# Antibody changes at the surface of a BrnT family toxin

The target is a bacterial toxin of the BrnT family.

Target sequence: MDFEWDIDKNRKNKKRHGVDFEFASKVFIDPNLLSRIDDRVDYGETREIALAMYLGVILSVVYTWRGDRIRIISARKATKYEQRRYYEGIFG

Starting antibody Fv: VH: QVQLVQSGAEVKKPGASVKVSCKASGYTFTNYAMHWVRQAPGQGLEWVGWINPRYRIKFYAQKFRGRVTMTRDTSISTAYMELSRLRSDDTAVYYCARMLLVKPSLSLALDPWGRGTLVTVSS VL: QAVLTQPPSVSGAPGQRVTISCTGSSSNIGGGSSVHWYQQLPGTAPKLLIYENNKRPSGVPDRFSGSKSGTSASLAITGLQAEDEADYYCQSLDLDSDSVVFGGGTQLTVL

Folding the sequences together gives this model.
Amino acid sequence: MDFEWDIDKNRKNKKRHGVDFEFASKVFIDPNLLSRIDDRVDYGETREIALAMYLGVILSVVYTWRGDRIRIISARKATKYEQRRYYEGIFG
Amino acid sequence: QVQLVQSGAEVKKPGASVKVSCKASGYTFTNYAMHWVRQAPGQGLEWVGWINPRYRIKFYAQKFRGRVTMTRDTSISTAYMELSRLRSDDTAVYYCARMLLVKPSLSLALDPWGRGTLVTVSS
Amino acid sequence: QAVLTQPPSVSGAPGQRVTISCTGSSSNIGGGSSVHWYQQLPGTAPKLLIYENNKRPSGVPDRFSGSKSGTSASLAITGLQAEDEADYYCQSLDLDSDSVVFGGGTQLTVL
Repeated sequence: MDFEWDIDKNRKNKKRHGVDFEFASKVFIDPNLLSRIDDRVDYGETREIALAMYLGVILSVVYTWRGDRIRIISARKATKYEQRRYYEGIFG
Repeated sequence: QVQLVQSGAEVKKPGASVKVSCKASGYTFTNYAMHWVRQAPGQGLEWVGWINPRYRIKFYAQKFRGRVTMTRDTSISTAYMELSRLRSDDTAVYYCARMLLVKPSLSLALDPWGRGTLVTVSS
Repeated sequence: QAVLTQPPSVSGAPGQRVTISCTGSSSNIGGGSSVHWYQQLPGTAPKLLIYENNKRPSGVPDRFSGSKSGTSASLAITGLQAEDEADYYCQSLDLDSDSVVFGGGTQLTVL
């Protein structure tokens, strides 16, 4: 899987959330990854939210497809509510 | 009973492409990742990549990037691996294998395996 | 050039114990990735033997066991039987390359 991102957005995301996009890209190897369309706002493109784990840390990652590449838009640690959804999605 | 049934043996010339199919039964196809692993004659196992059949998410081994495409048809519970620009050293048995779901670890254990599809590349 | 290193061959007499090592690195086994083991009988597809370091699937006898420590893993076979003559592969996830990696395989001969 190929990844891309805006360098300035990555820097801001690391300051705001403590997560850089290279680390965030690693959650996509998680076979238990959950993804849904992010329809909270019309972004002018289809955005998705991945809920996935890497090295015991569950992240919420906003991304979009650029051909066969994944463009990472934002990333943060999952809330306790989101962590519960992650585990519940695996149980079914 | 969980089964993976693969397409038949293929003989190809260098420069051609091959598309191998893997039909799953006995489980919910979209709940489990599908891996492709090859084994050249007399050699060990070599991972080609995997596809999440529910989402577009795919991982290819670096060696095969640009030459391999993994797809699926969820309506017939079938995964596909296509390898292009074939070379003689692509001669191998190509296996599909289902990934186990094990929480919460990154368990990429493979069970079951298909019986394999022999692809022979010769002039 | 397997990422995980296994001995090319091991042998033992019926009833004996043998072990097969699997040595990785900090980017895979040493980074916390689980180790899985496969048995491949001649002319057949691999079969899952041990998963998550030390768990046996249903139908695998308890004379097969696995362990992991540091950057290495080990498969142990006790009460060796002629039917155990096969190739054995370890597998893990390499976190640097996001790739499934296998050992080079070990040919077990039962004398």

The site centres on the stretch from Lys26 to Ser35, which runs from a helix through a loop into a strand. It also takes in the N-terminus and residues such as Tyr54, Trp65 and Tyr87.

Antibody residues carry H: or L: for the heavy or light chain, and target residues have no prefix. Numbering is sequential along each chain. All structures and outcomes are computed, not measured. Each design is built from and compared with the best so far, called the reference.

## H:W50V/H:S107V

Carrying H:W50V/H:S107V, the antibody is predicted to bind worse than the starting reference. H:Trp50 in CDR-H2 rests against Ile29, while H:Ser107 in CDR-H3 has no consistent contact. Valine may be too short to reach Ile29, but the variant cannot be placed reliably and neither change is isolated.

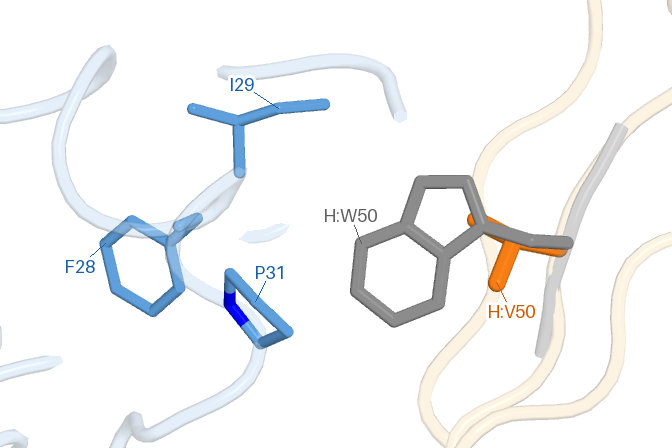
H:W50V laid onto the reference pose, with the old side chain gray, the new one orange and target Phe28, Ile29 and Pro31 blue. Here and below, any dashes link polar atoms that lie close in one sampled model; the text follows the consensus of the predictions, so the two can differ.

## H:K103G/H:L108R

All told, the H:K103G/H:L108R variant is expected to bind more weakly. In the reference CDR-H3, H:Lys103 touches Phe91 and H:Leu108 lies against Pro31. No dependable pose emerges, so both a looser loop and a charge beside the nonpolar proline remain possible causes.

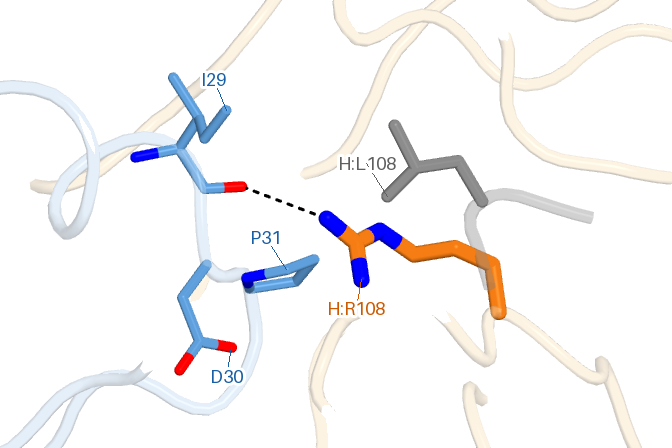
H:L108R beside Ile29, Asp30 and Pro31.

## H:R56L

Carrying H:R56L, the modelled complex appears more stable, and this design becomes the reference. The CDR-H2 arginine lies against Trp65 and hydrogen-bonds to the Gly67 backbone, whereas leucine only grazes Met1 and Trp65. Neighbouring H:Ile57 now packs against Trp65, so the benefit may come from how the loop settles.

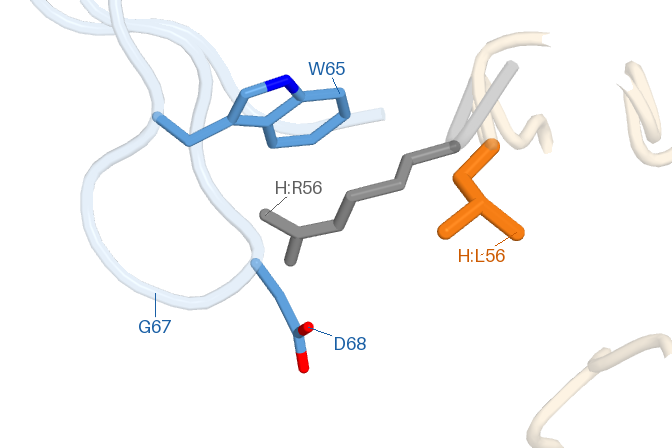
H:R56L with Trp65, Gly67 and Asp68.

## H:Y55W

As far as predicted binding goes, H:Y55W is detrimental. H:Tyr55 in CDR-H2 lies along Leu33, Leu34 and Ser35, and hydrogen-bonds to the Ser35 backbone. Tryptophan is bulkier and lacks the hydroxyl, which may spoil that fit, although its pose is uncertain.

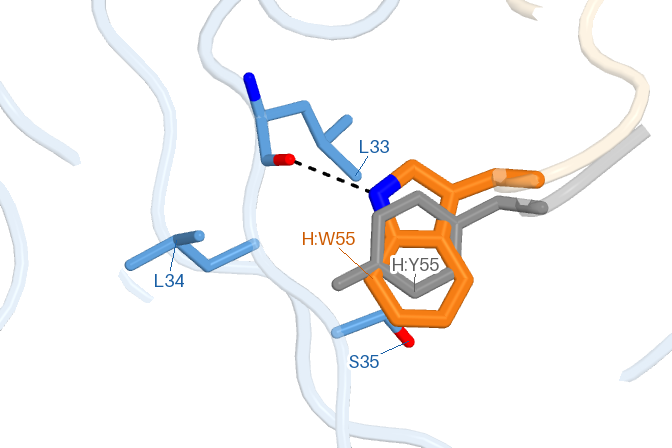
H:Y55W beside Leu33, Leu34 and Ser35.

## H:W50K

As a variant of the reference, H:W50K is a far weaker binder in the prediction. A broad aromatic ring against Ile29 gives way to a flexible, charged chain, and no reliable pose results. Together with the earlier valine design, this suggests that Ile29 needs a large nonpolar partner.

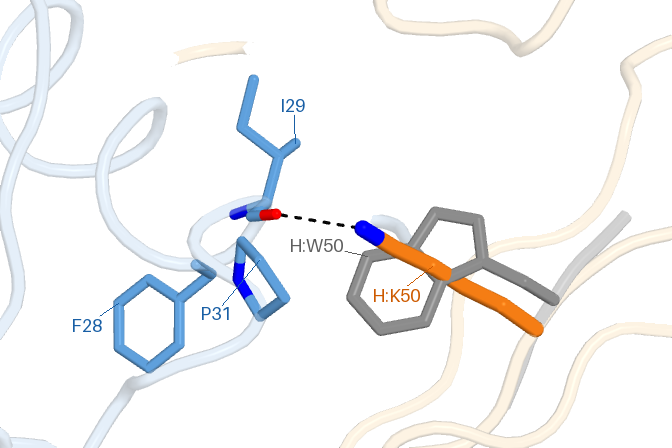
H:W50K with Phe28, Ile29 and Pro31.

## H:A33Q/L:D98S

Carrying H:A33Q/L:D98S, the antibody is predicted to bind better, and both changes join the reference. In CDR-H1, glutamine reaches Pro31 where alanine has no stable contact. In CDR-L3, serine replaces the salt bridge to Lys26 with a hydrogen bond and lies against Ile29. H:Phe59 also gains contact with Phe3. Either change could account for the improvement.

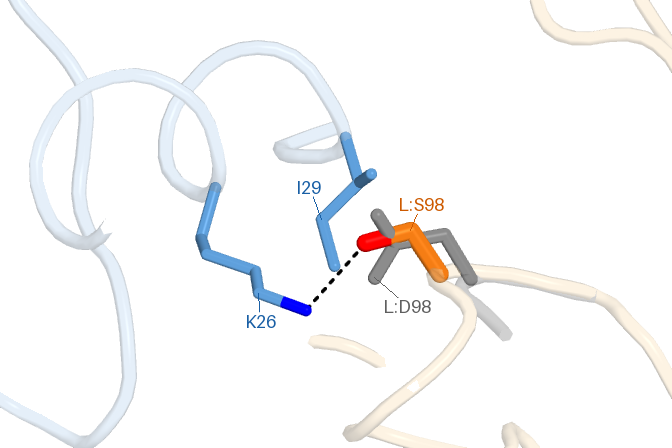
L:D98S near Lys26 and Ile29.

## H:F59L/L:D96K

All told, the H:F59L/L:D96K variant is computed to bind more weakly. H:Phe59 in CDR-H2 spans the hydrophobic cluster of Met1, Phe3, Phe28 and Ile29, and leucine loses both phenylalanines. In CDR-L3, a backbone hydrogen bond from L:Asp96 to Lys26 gives way to a glancing contact. Both losses could contribute.

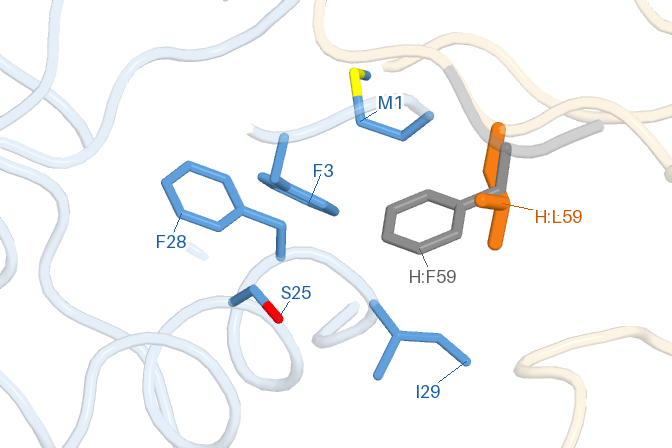
H:F59L among Met1, Phe3, Phe28 and Ile29.

## H:K103N/L:S98W

Carrying H:K103N/L:S98W, the modelled complex appears far less stable. In the current reference, H:Lys103 touches Asn32 and hydrogen-bonds to the Tyr87 backbone, while L:Ser98 sits against Lys26 and Ile29. Tryptophan may overfill the serine's space, but with paired changes and no trustworthy pose, that is conjecture.

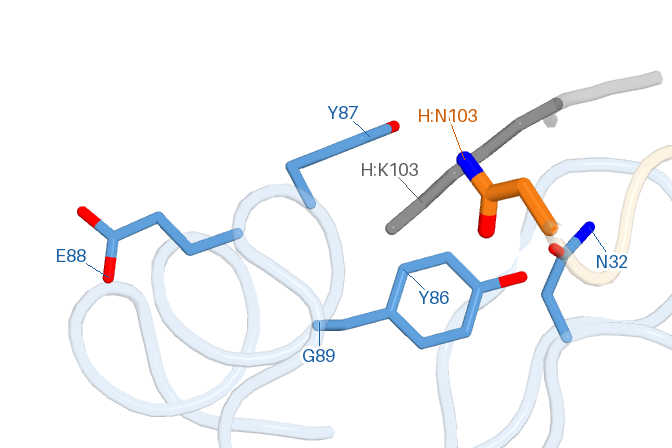
H:K103N laid onto the reference pose, near Asn32 and Tyr87.

## H:K103Q

For predicted binding, H:K103Q is about neutral, so the reference keeps lysine. Glutamine gives up the bond to the Tyr87 backbone and forms one with Asn32. One polar contact plausibly compensates for the other.

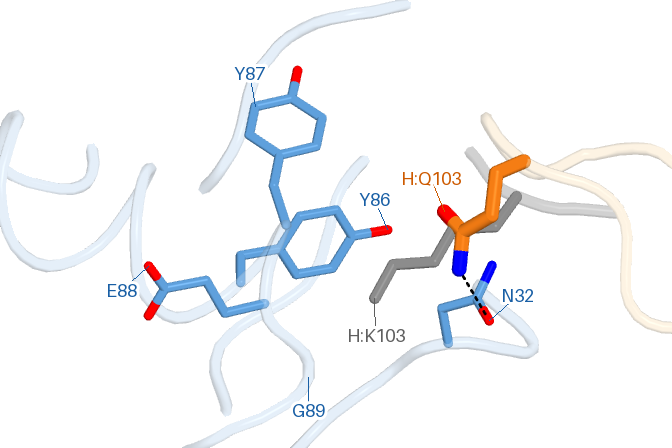
H:K103Q with Asn32, Tyr86 and Tyr87.

## H:Y55F

As a variant of the reference, H:Y55F is expected to be a much weaker binder. Only the hydroxyl is removed from the ring that lies along Leu33 to Ser35, yet the antibody can no longer be placed with confidence. The Ser35 hydrogen bond seen earlier might matter, but the current reference does not show it, so the contacts leave the loss partly unexplained.

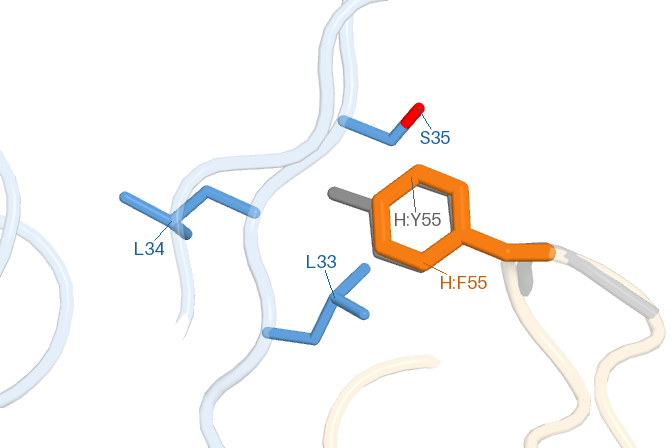
H:Y55F beside Leu33, Leu34 and Ser35.

## H:P104V

Carrying H:P104V, the antibody is predicted to bind much like the reference, which stays. This CDR-H3 position trades contact with Met53 for Tyr87, and H:Lys103 stops packing against Asn32. Either small nonpolar side chain seems adequate here.

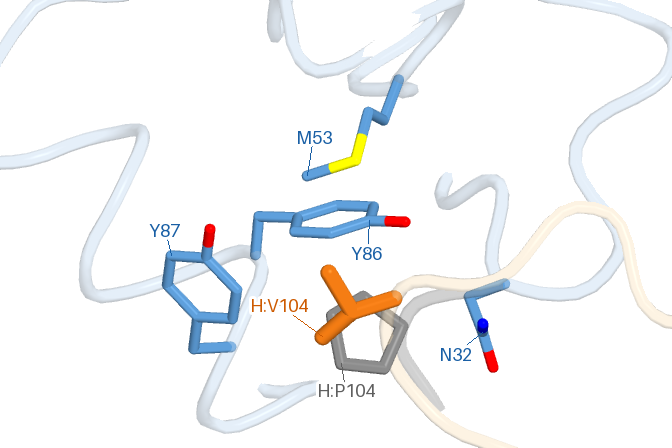
H:P104V with Asn32, Met53 and Tyr87.

## H:Y55H/L:L95I

All told, the H:Y55H/L:L95I variant is computed to bind far more weakly. Histidine keeps the packing along Leu33 to Ser35 and hydrogen-bonds to the Leu33 backbone. In CDR-L3, L:Leu95 makes a backbone hydrogen bond to Lys26 and rests on Tyr54 and Leu55, whereas isoleucine only brushes Lys26 and Tyr54.

Also lost are the backbone bond between H:Lys58 and Met1, the H:Phe59 contact with Phe3 and the L:Ser98 bond to Lys26. This suggests a wider shift, which either change could cause.

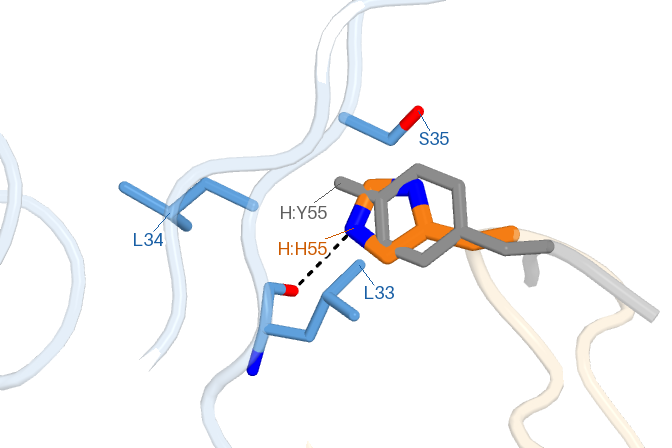
H:Y55H beside Leu33, Leu34 and Ser35.

## H:S107P/L:S98D

Carrying H:S107P/L:S98D, the modelled complex appears about as stable as the reference, and neither change is kept. Aspartate restores the Lys26 salt bridge. Proline loses the serine's faint contact with Pro31, which H:Leu106 now touches. The tie hints that H:A33Q drove the earlier paired gain, though the proline clouds that comparison.

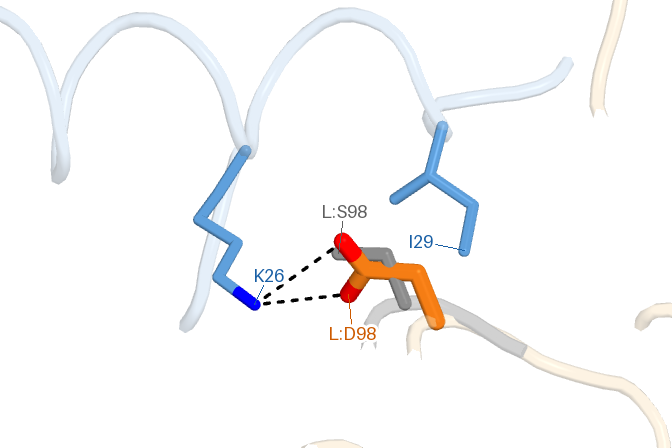
L:S98D near Lys26 and Ile29.

## H:F59L

As far as predicted binding goes, H:F59L alone is strongly detrimental. Leucine retains only Met1 from the hydrophobic cluster, and H:Lys58 loses its backbone bond to Met1, although H:Trp50 gains Phe28. The phenyl ring seems necessary to span this patch. This change could by itself explain the loss with H:F59L/L:D96K.

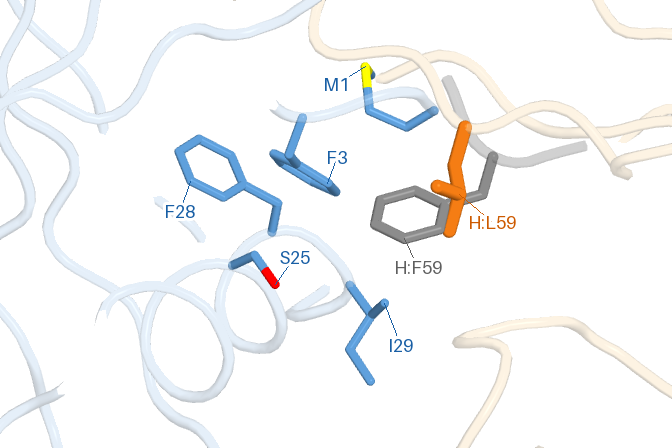
H:F59L among Met1, Phe3, Phe28 and Ile29.

## H:Y55H/L:L95Y

As a variant of the reference, H:Y55H/L:L95Y is predicted to be a far weaker binder. Histidine loses Leu34, while L:Tyr95 keeps Tyr54 and Leu55 but lacks the backbone bond to Lys26. Packing against Phe3 and Asn32 also goes, as does the L:Ser98 bond to Lys26. Histidine is the common suspect in both H:Y55H designs, but each also replaces L:Leu95.

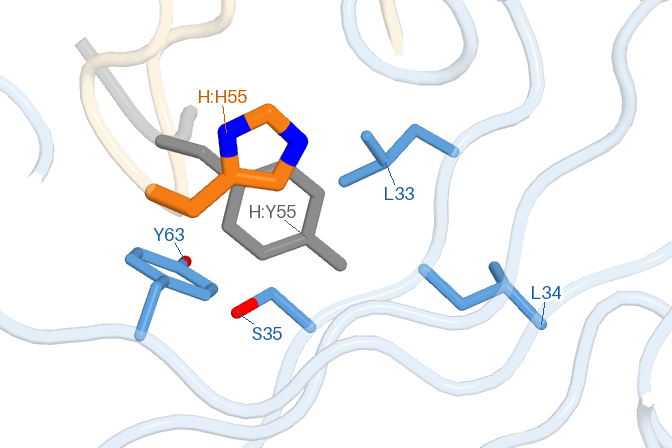
H:Y55H with Leu33, Leu34, Ser35 and Tyr63.

## H:L106M

Carrying H:L106M, the antibody is expected to bind like the reference, so leucine stays. Both side chains reach from CDR-H3 to Ile29 and Tyr54, probably because they are similar in size and nonpolar character.

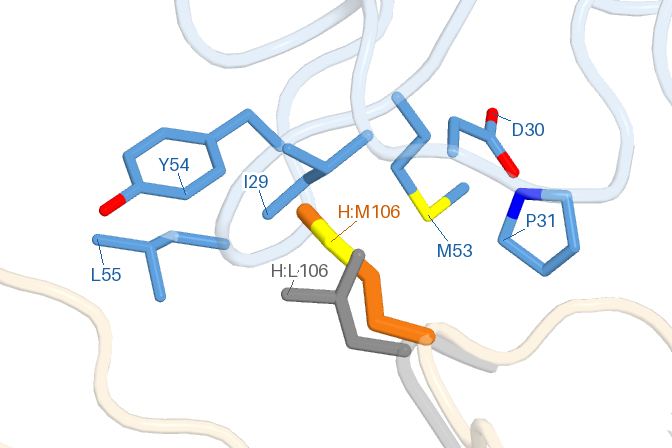
H:L106M with Ile29, Pro31 and Tyr54.

## H:L108Y

All told, the H:L108Y variant is predicted to bind far more strongly and becomes the reference. Tyrosine preserves the packing against Pro31 and adds a hydrogen bond to the Ile29 backbone, while L:Ser98 loses its bond to Lys26. Aromatic rings pair well with proline, and a hydroxyl anchoring the ring to the backbone plausibly outweighs that loss.

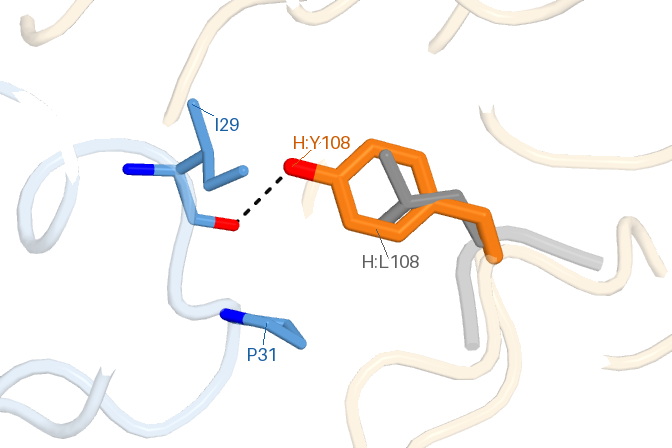
H:L108Y beside Ile29 and Pro31.

## L:L93E

Carrying L:L93E, the modelled complex appears far less stable than the reference. The CDR-L3 leucine only skims Ile29, and glutamate makes no lasting contact. L:Ser98 gains packing against Ile29, but H:Ile57 loses Trp65 and H:Leu101 loses Pro31. Direct contact explains little, so the leucine may support the binding loops in a way that a charged residue cannot.

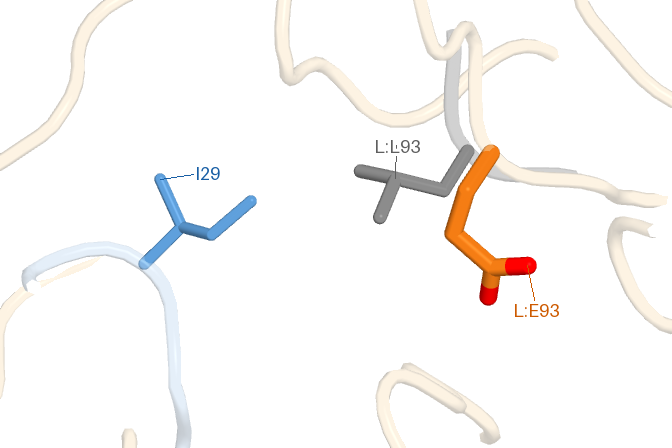
L:L93E near Ile29.

## The resulting design

The best design carries H:A33Q/H:R56L/H:L108Y/L:D98S. It is predicted to bind far better than the start, with a confidently modelled interface.

Final sequence: VH: QVQLVQSGAEVKKPGASVKVSCKASGYTFTNYQMHWVRQAPGQGLEWVGWINPRYLIKFYAQKFRGRVTMTRDTSISTAYMELSRLRSDDTAVYYCARMLLVKPSLSYALDPWGRGTLVTVSS VL: QAVLTQPPSVSGAPGQRVTISCTGSSSNIGGGSSVHWYQQLPGTAPKLLIYENNKRPSGVPDRFSGSKSGTSASLAITGLQAEDEADYYCQSLDLDSSSVVFGGGTQLTVL

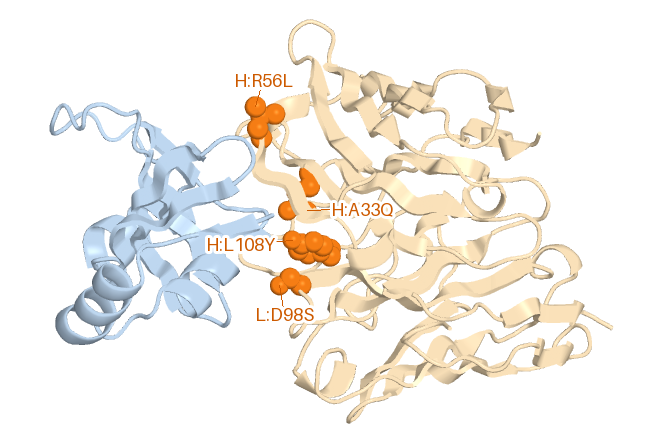
The whole final complex, with the target pale blue, the antibody pale orange and the changed side chains as orange spheres.

## What this target wants from a binder

The predictions favor aromatic side chains over the target's nonpolar surface, secured by hydrogen bonds to its backbone. H:Trp50 covers Ile29, H:Phe59 spans Met1, Phe3, Phe28 and Ile29, and H:Tyr55 follows Leu33 to Ser35. H:Tyr108 combines packing against Pro31 with a bond to the Ile29 backbone, and H:Gln33 also meets Pro31. Leucine is preferred to arginine at H:56, perhaps by helping H:Ile57 reach Trp65.

There is room for lysine or glutamine at H:103, proline or valine at H:104, leucine or methionine at H:106, and probably serine or aspartate at L:98. The predictions argue against shrinking H:Phe59, replacing H:Tyr55 even with another aromatic, or placing lysine at H:50 or glutamate at L:93. Arginine at H:108, tryptophan at L:98 and replacements for L:Leu95 also look unfavorable, though only on the evidence of paired changes.